Binder variants against a bacterial BppU N-terminal domain-containing protein

The target was a BppU N-terminal domain-containing protein from bacteria.

Target sequence: MPANEIHVDDVGTKVLVTVKDGTAAVNVSAATAEGAKQIIIKKPTKDTMTKTAVFNSDGTDGKIYYTIVSGDFDEAGTYKIQGKVVISDGTFYTDIQSFKVHRNL

Starting minibinder sequence: DDLYPNGLLMKVEMTKKSGNILIIRQIFDEKSGLVRRKVEFIDMNDGGKRHILISPPIKSSKDIKKFDKEQDAFLESLQ

Structure prediction before any mutation:
Amino acid sequence: MPANEIHVDDVGTKVLVTVKDGTAAVNVSAATAEGAKQIIIKKPTKDTMTKTAVFNSDGTDGKIYYTIVSGDFDEAGTYKIQGKVVISDGTFYTDIQSFKVHRNL
Amino acid sequence: DDLYPNGLLMKVEMTKKSGNILIIRQIFDEKSGLVRRKVEFIDMNDGGKRHILISPPIKSSKDIKKFDKEQDAFLESLQ
Repeated sequence: MPANEIHVDDVGTKVLVTVKDGTAAVNVSAATAEGAKQIIIKKPTKDTMTKTAVFNSDGTDGKIYYTIVSGDFDEAGTYKIQGKVVISDGTFYTDIQSFKVHRNL
Repeated sequence: DDLYPNGLLMKVEMTKKSGNILIIRQIFDEKSGLVRRKVEFIDMNDGGKRHILISPPIKSSKDIKKFDKEQDAFLESLQ
């Protein structure tokens, strides 16, 4: 199966976010408090998903992830995604990207 | 408008159970001083073949809306 788009009710998709300052990954290893690593996904019309992310490794490479579970992709349309990290210097948000979730037949 | 020239950027990778990967990021365009969106699809069921789409420099939310449609058509064409 070649290119598959994301569909309603897909589960198990790994959403990996790398936090960047320009071209360089940001060391986010200090984001260890509860709720200090979040992946925020705005649905087309339903409630925003604010998901607790975990380090992909140790955070020095800027990588955090969340794995999609049942109920997460429950609406077709354009979703928006943003990273949030809380480190000793404060709370930081990334830019916003878009992706589409497609209906099933 | 949702332009973030002065904030943190992110690279988003979505890996499906099939192993296929969708990558979406902004990249800096030195010539224009603006950002461009880069979309990559990696087909792990076809030898890791990489399909890439890059937007023109983004000046406004209107450019984002237009490119969202091009991105959707691009990804749909890969079936």

All structures and binding outcomes described here were computed, not measured in experiments.

The first candidate carried T15→Y in the binder's first strand, where T15 paired backbone to backbone with target K14. Predicted affinity decreased sharply, and the edit was dropped. The complex could not be modelled reliably, leaving no new contacts to inspect. Threonine is compact and suits strands, so a bulky ring may have disturbed the pairing.

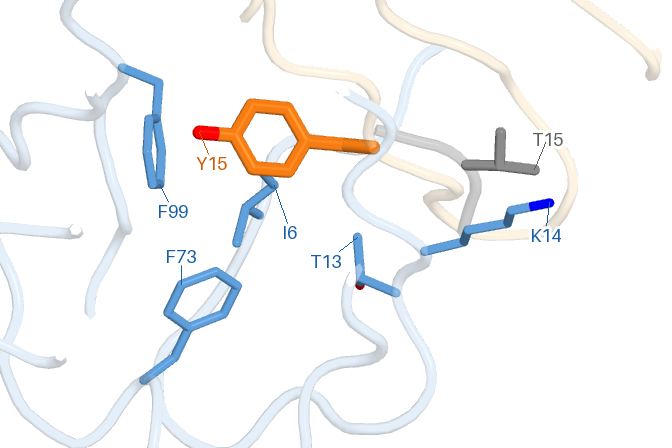
T15→Y overlaid on the earlier pose, with the old side chain gray, the new one orange and target residues, including T13, K14 and F99, blue. These views use one predicted model apiece and draw its polar contacts as dashes; a bond that most other predictions lack is treated as absent in the text.

The next candidate combined K17→Y and D72→N. Binder K17, in a loop, lay against target G12. On the binder's helix, D72 formed a salt bridge with target K100 and a hydrogen bond with H102, while sitting near the like-charged E5. There was a large decrease in predicted affinity, and neither edit was kept. No dependable binding geometry emerged, and the two effects could not be separated.

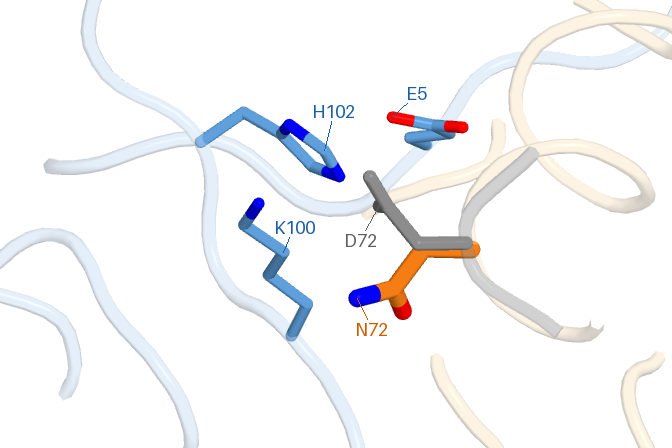
D72→N overlaid on the earlier pose, beside target E5, K100 and H102.

E13→M changed a first-strand residue that paired with the backbone of target L16, touched its side chain and formed a salt bridge with target K63. Predicted affinity decreased steeply, so the start remained the best design so far. The binder's placement became uncertain; losing the charge pair may have contributed.

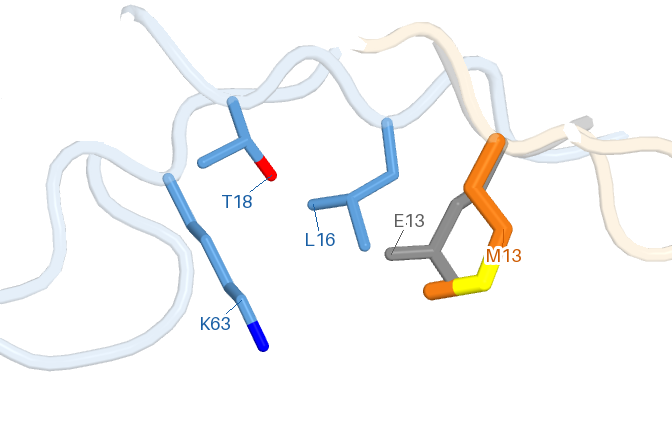
E13→M near target L16, T18 and K63.

E13→K reversed the charge of the same glutamate, the partner of target K63. The result was a large decrease in predicted affinity, and the edit was discarded. Repulsion between the two lysines was plausible, but there was no trustworthy structure to confirm it.

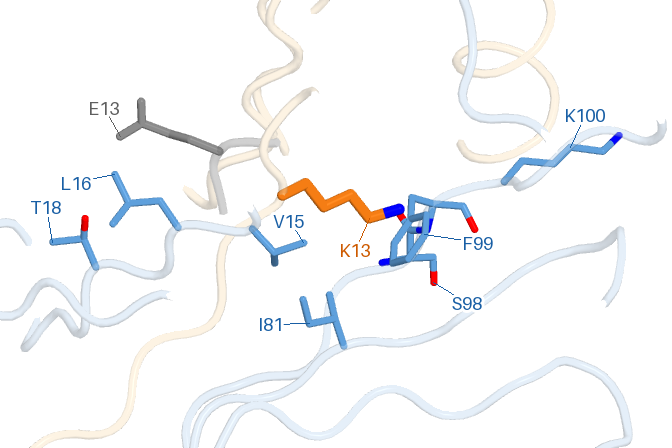
E13→K overlaid on the earlier pose, with target residues including V15, L16 and T18.

E13→I put a branched hydrophobic residue where the glutamate had met target L16 and K63. Predicted affinity decreased greatly, and E13 stayed. Again no clear bound arrangement was found, suggesting that isoleucine's preference for strands was not enough to replace what glutamate supplied.

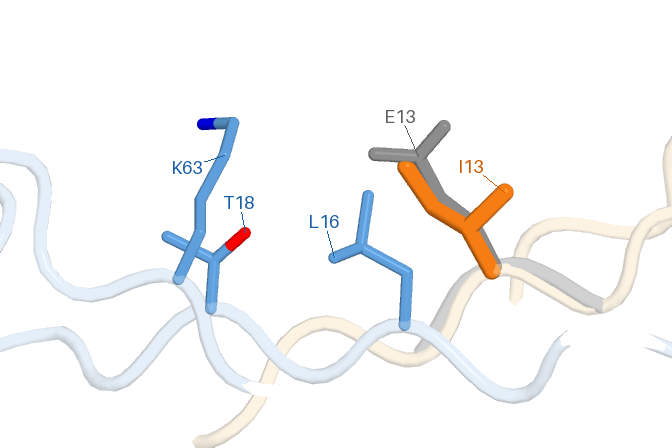
E13→I beside target L16, T18 and K63.

In the binder's second strand, R25→E replaced an arginine lying close to the positively charged target K20. Predicted affinity increased greatly, and this candidate became the best design so far. E25 formed a salt bridge with K20, and the backbones of binder E25 and M10 gained hydrogen bonds to target Q97. Turning repulsion into attraction was the likely cause.

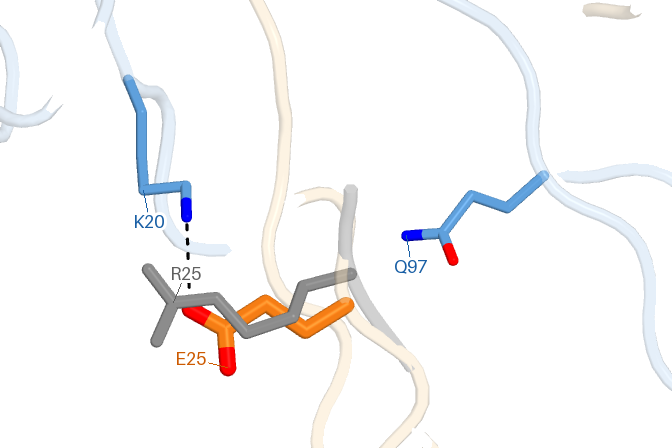
R25→E with target K20 and Q97.

On that background came K11→Q and L22→M. Binder K11, in the first strand, paired with the backbone of target T18, while L22, in the second, only grazed target N4 and I6. Predicted affinity was essentially unchanged, and neither edit was adopted. Q11 preserved the pairing and M22 just brushed N4, so the interface probably changed little.

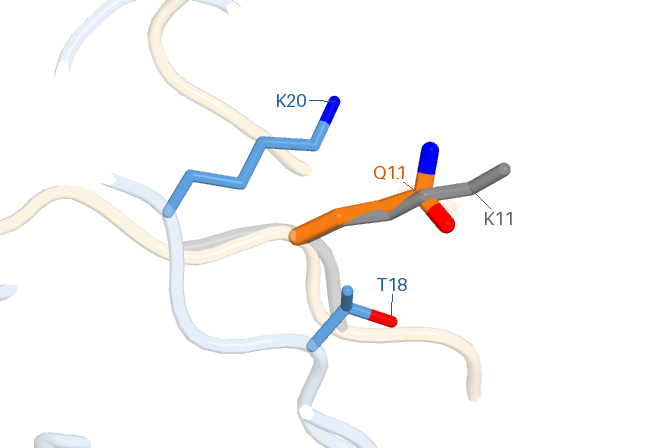
K11→Q near target T18 and K20.

E13→F placed an aromatic ring at the position that contacted target L16 and K63. A steep decrease in predicted affinity followed, and the edit was rejected. F13 still paired with and rested on L16, but the salt bridge was gone, as were the two recently gained bonds to target Q97 and binder K17's contact with target G12. The ring apparently could not offset these losses.

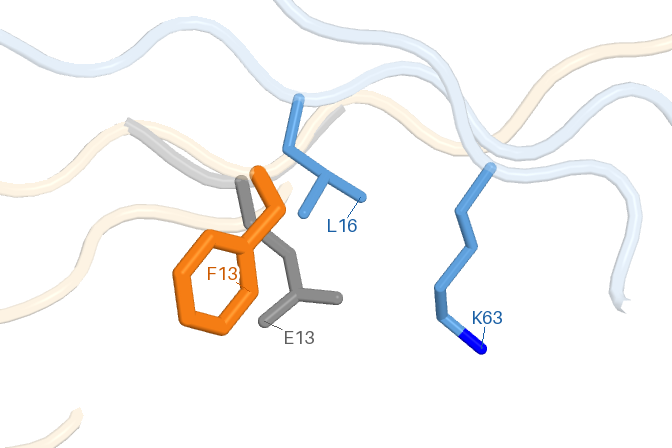
E13→F with target L16 and K63.

Another candidate joined E13→L, beside target L16 and K63, with I24→F. Binder I24, in the second strand, touched target Q97 and F99 and bonded to Q97 through its backbone. Predicted affinity stayed about level, so the pair was not carried forward. L13 retained only its backbone pairing, and F24 lay against Q97 and F99. Binder helix residues D68 and Q71 gained hydrogen bonds in the target's Q97–S98 stretch, while the backbone bonds to Q97 disappeared. The K63 salt bridge was thus dispensable here, perhaps because the ring or the helix contacts compensated.

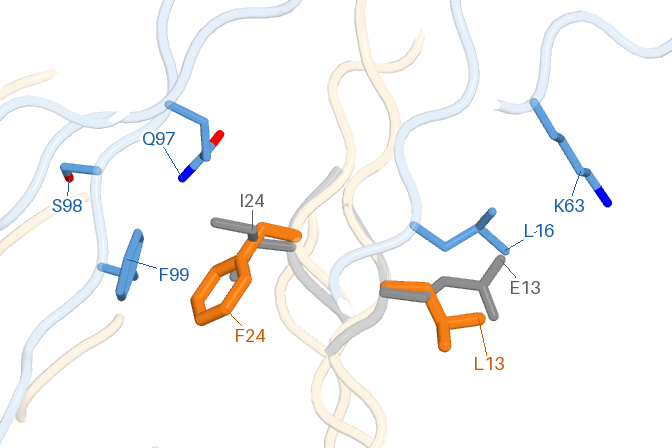
E13→L and I24→F with target L16, K63, Q97, S98 and F99.

Q26→S shortened a second-strand residue that touched target Q97, hydrogen-bonded to the backbone of target I96 and used its own backbone to bond to K20. Predicted affinity increased, and the edit joined R25→E in the best design so far. S26 kept the K20 bond and made hydrogen bonds to target D95 and Q97, while binder Q71 reached the backbone of target S98. A small hydroxyl group seemed to fit these polar neighbours better than a long amide.

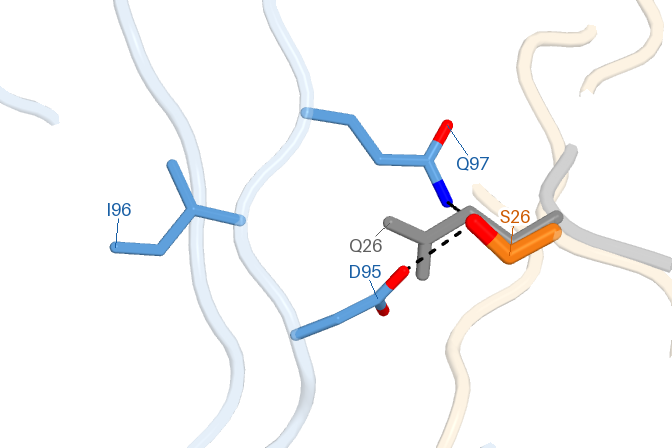
Q26→S beside target D95, I96 and Q97.

K16→L, at the end of the binder's first strand, removed a lysine that hydrogen-bonded to the backbone of target E5. Predicted affinity hardly moved, and the candidate was set aside. The leucine rested on target I6, and binder K17 lost contact with target G12. A polar contact appeared to have been traded for a hydrophobic one of similar value.

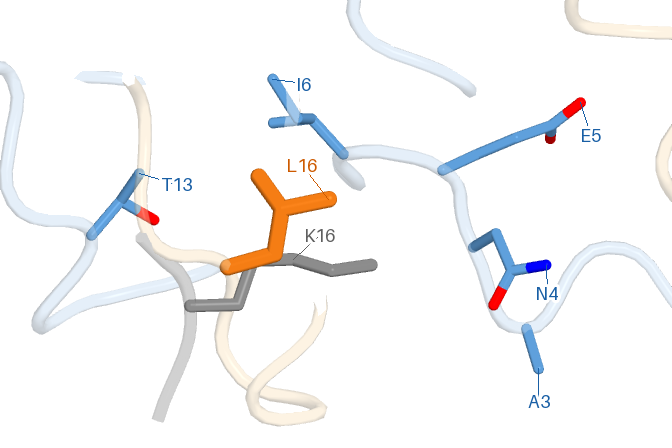
K16→L near target N4, E5 and I6.

K11→L and E25→D came together, at the binder positions that paired with target T18 and formed the salt bridge with target K20, respectively. With no appreciable change in predicted affinity, both were left behind. L11 kept the pairing and added side-chain contact with T18. D25 held the salt bridge but lost the backbone bond to target Q97, suggesting that negative charge mattered more than side-chain length.

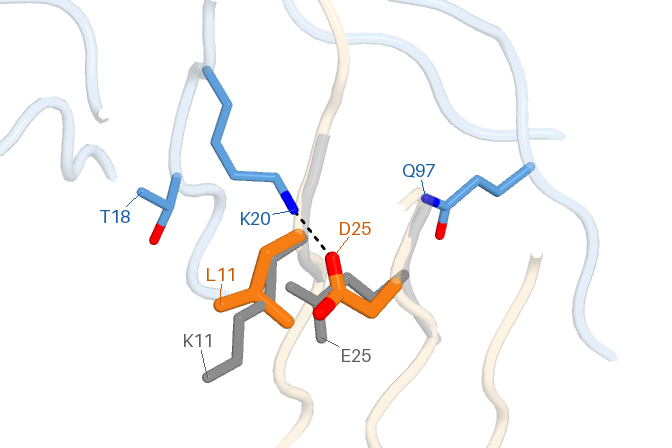
K11→L and E25→D with target T18, K20 and Q97.

E25→R put arginine back in place of the glutamate facing target K20, now with binder S26 present. Predicted affinity decreased sharply, and E25 was retained. Two positive charges again sat together, and several contacts were lost, including binder L9 with target K20 and binder I24 with target F99. This supported the electrostatic reading of position 25.

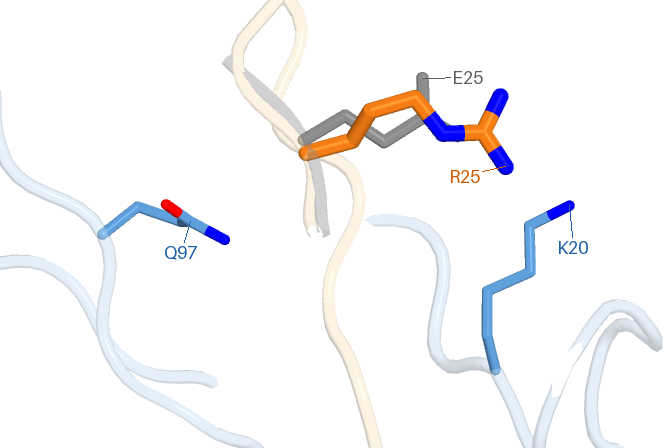
E25→R beside target K20 and Q97.

K17→L altered the binder loop residue resting on target G12. Predicted affinity held steady, and the lysine stayed. Leucine made the same contact, so a charge seemed unnecessary there. Elsewhere, target K100 switched its salt bridge from binder D72 to E76.

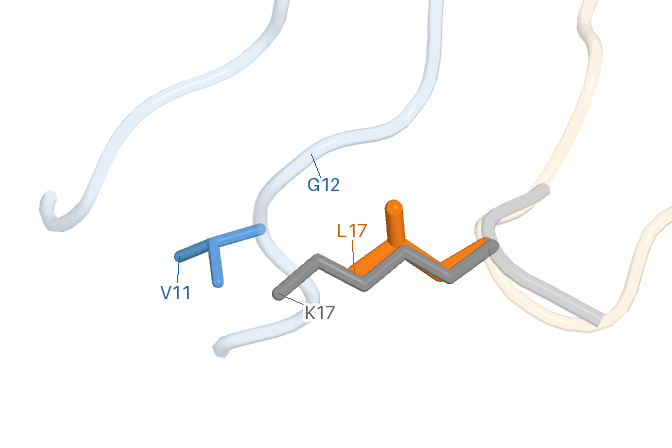
K17→L near target V11 and G12.

K16→L was then combined with I24→F, replacing the lysine bonded to target E5 and the isoleucine lying on target Q97 and F99. This brought an increase in predicted affinity, and both edits entered the best design so far. Binder L16 met target I6, and F24 lay against Q97 and F99. Binder L22 settled onto target N4 and I6, and binder V12 onto Q97, although M10 and E25 lost their backbone bonds to Q97. Broader nonpolar packing probably explained the gain. Since K16→L alone had been neutral, adding phenylalanine made the difference, but whether it needed the leucine was not established.

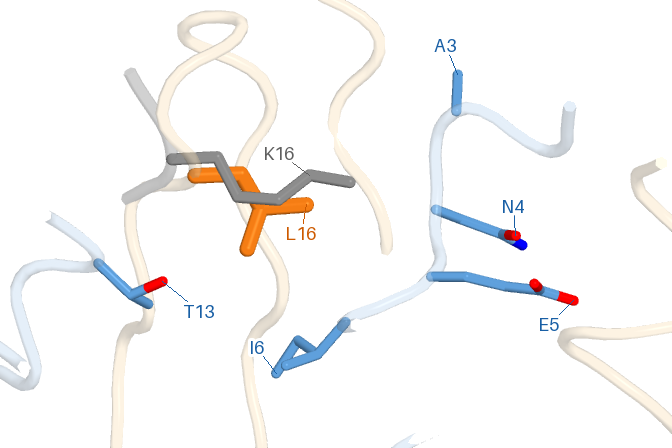
K16→L with target A3, N4, E5, I6 and T13.

F24→E and S26→L changed two second-strand residues: the ring against target Q97 and F99, and the serine bonded to target D95 and Q97. Predicted affinity decreased, and the pair was dropped. E24 still touched F99 and made a backbone bond to Q97, while L26 touched Q97 without serine's side-chain hydrogen bonds. Binder L8 also lost contact with target F92. A charge beside an aromatic ring, a hydrophobic group among polar partners, or both could have been responsible.

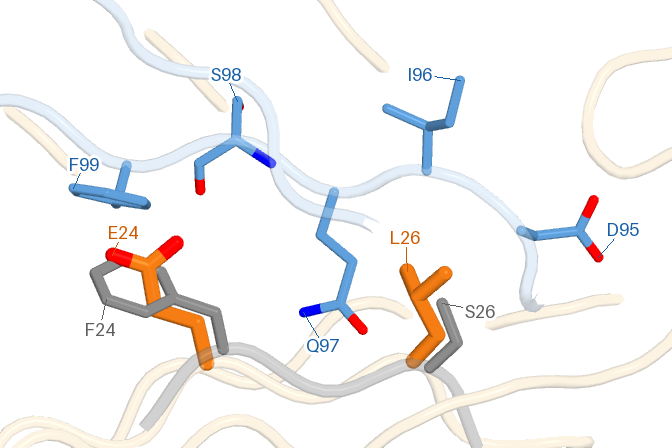
F24→E and S26→L with target D95, Q97 and F99.

L16→I and F28→W exchanged the binder leucine on target I6 and a second-strand phenylalanine on the target's G22–T23 loop. Predicted affinity remained much the same, so neither was kept. I16 touched target N4 as well as I6, W28 covered the same loop, and binder S18 gained a hydrogen bond to the backbone of target A3. Both sites seemed to tolerate a related hydrophobic side chain.

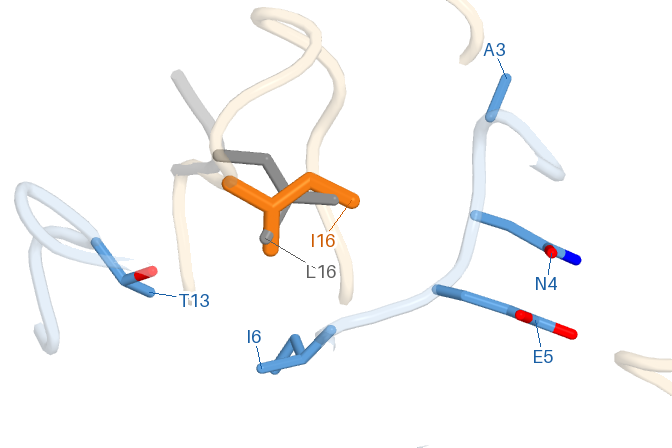
L16→I near target A3, N4 and I6.

K11→A trimmed the first-strand lysine whose backbone paired with target T18. Predicted affinity showed no real change, and the best design so far stood. Alanine maintained the pairing, suggesting, as glutamine and leucine had, that this position contributed mainly through its backbone.

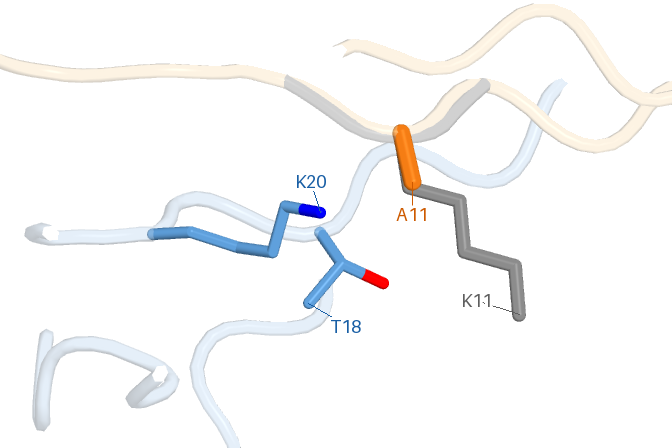
K11→A beside target T18 and K20.

The best design overall carried K16→L, I24→F, R25→E and Q26→S. Its interface was modelled with confidence, and its predicted affinity was far above that of the start.

Final sequence: DDLYPNGLLMKVEMTLKSGNILIFESIFDEKSGLVRRKVEFIDMNDGGKRHILISPPIKSSKDIKKFDKEQDAFLESLQ

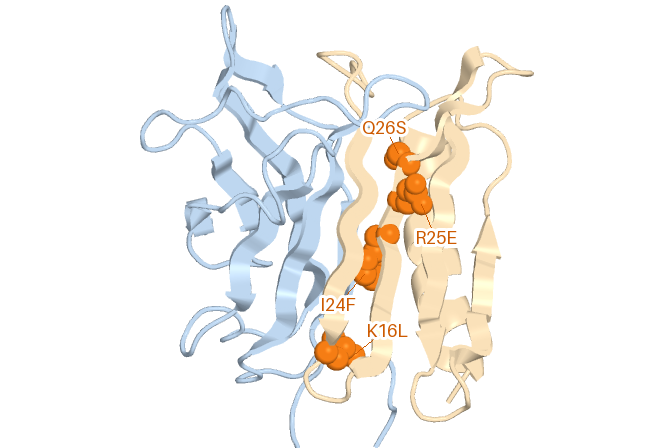
The whole final complex, with the target pale blue, the binder pale orange and the side chains that differ from the start as orange spheres.

The predictions favored a binder strand that paired through positions 9, 11, 13 and 15 with the backbone of target K20, T18, L16 and K14. Between those positions, binder M10, V12 and M14, which were never varied, covered a largely hydrophobic surface including target V15, V17, I81 and F99. On the second strand, the preferences were an acidic residue at 25 opposite target K20, a small hydrogen-bonding residue at 26 beside target D95 and Q97, and phenylalanine at 24 against target F99, accompanied by a hydrophobic residue at 16 on target I6. Binder position 11 accepted varied side chains.

The predictions argued against a positive charge at 25, tyrosine at 15, and the combinations F24→E with S26→L and K17→Y with D72→N. They also favored keeping binder E13 opposite target K63: every single replacement greatly decreased predicted affinity, and only leucine, tried alongside I24→F, left it level.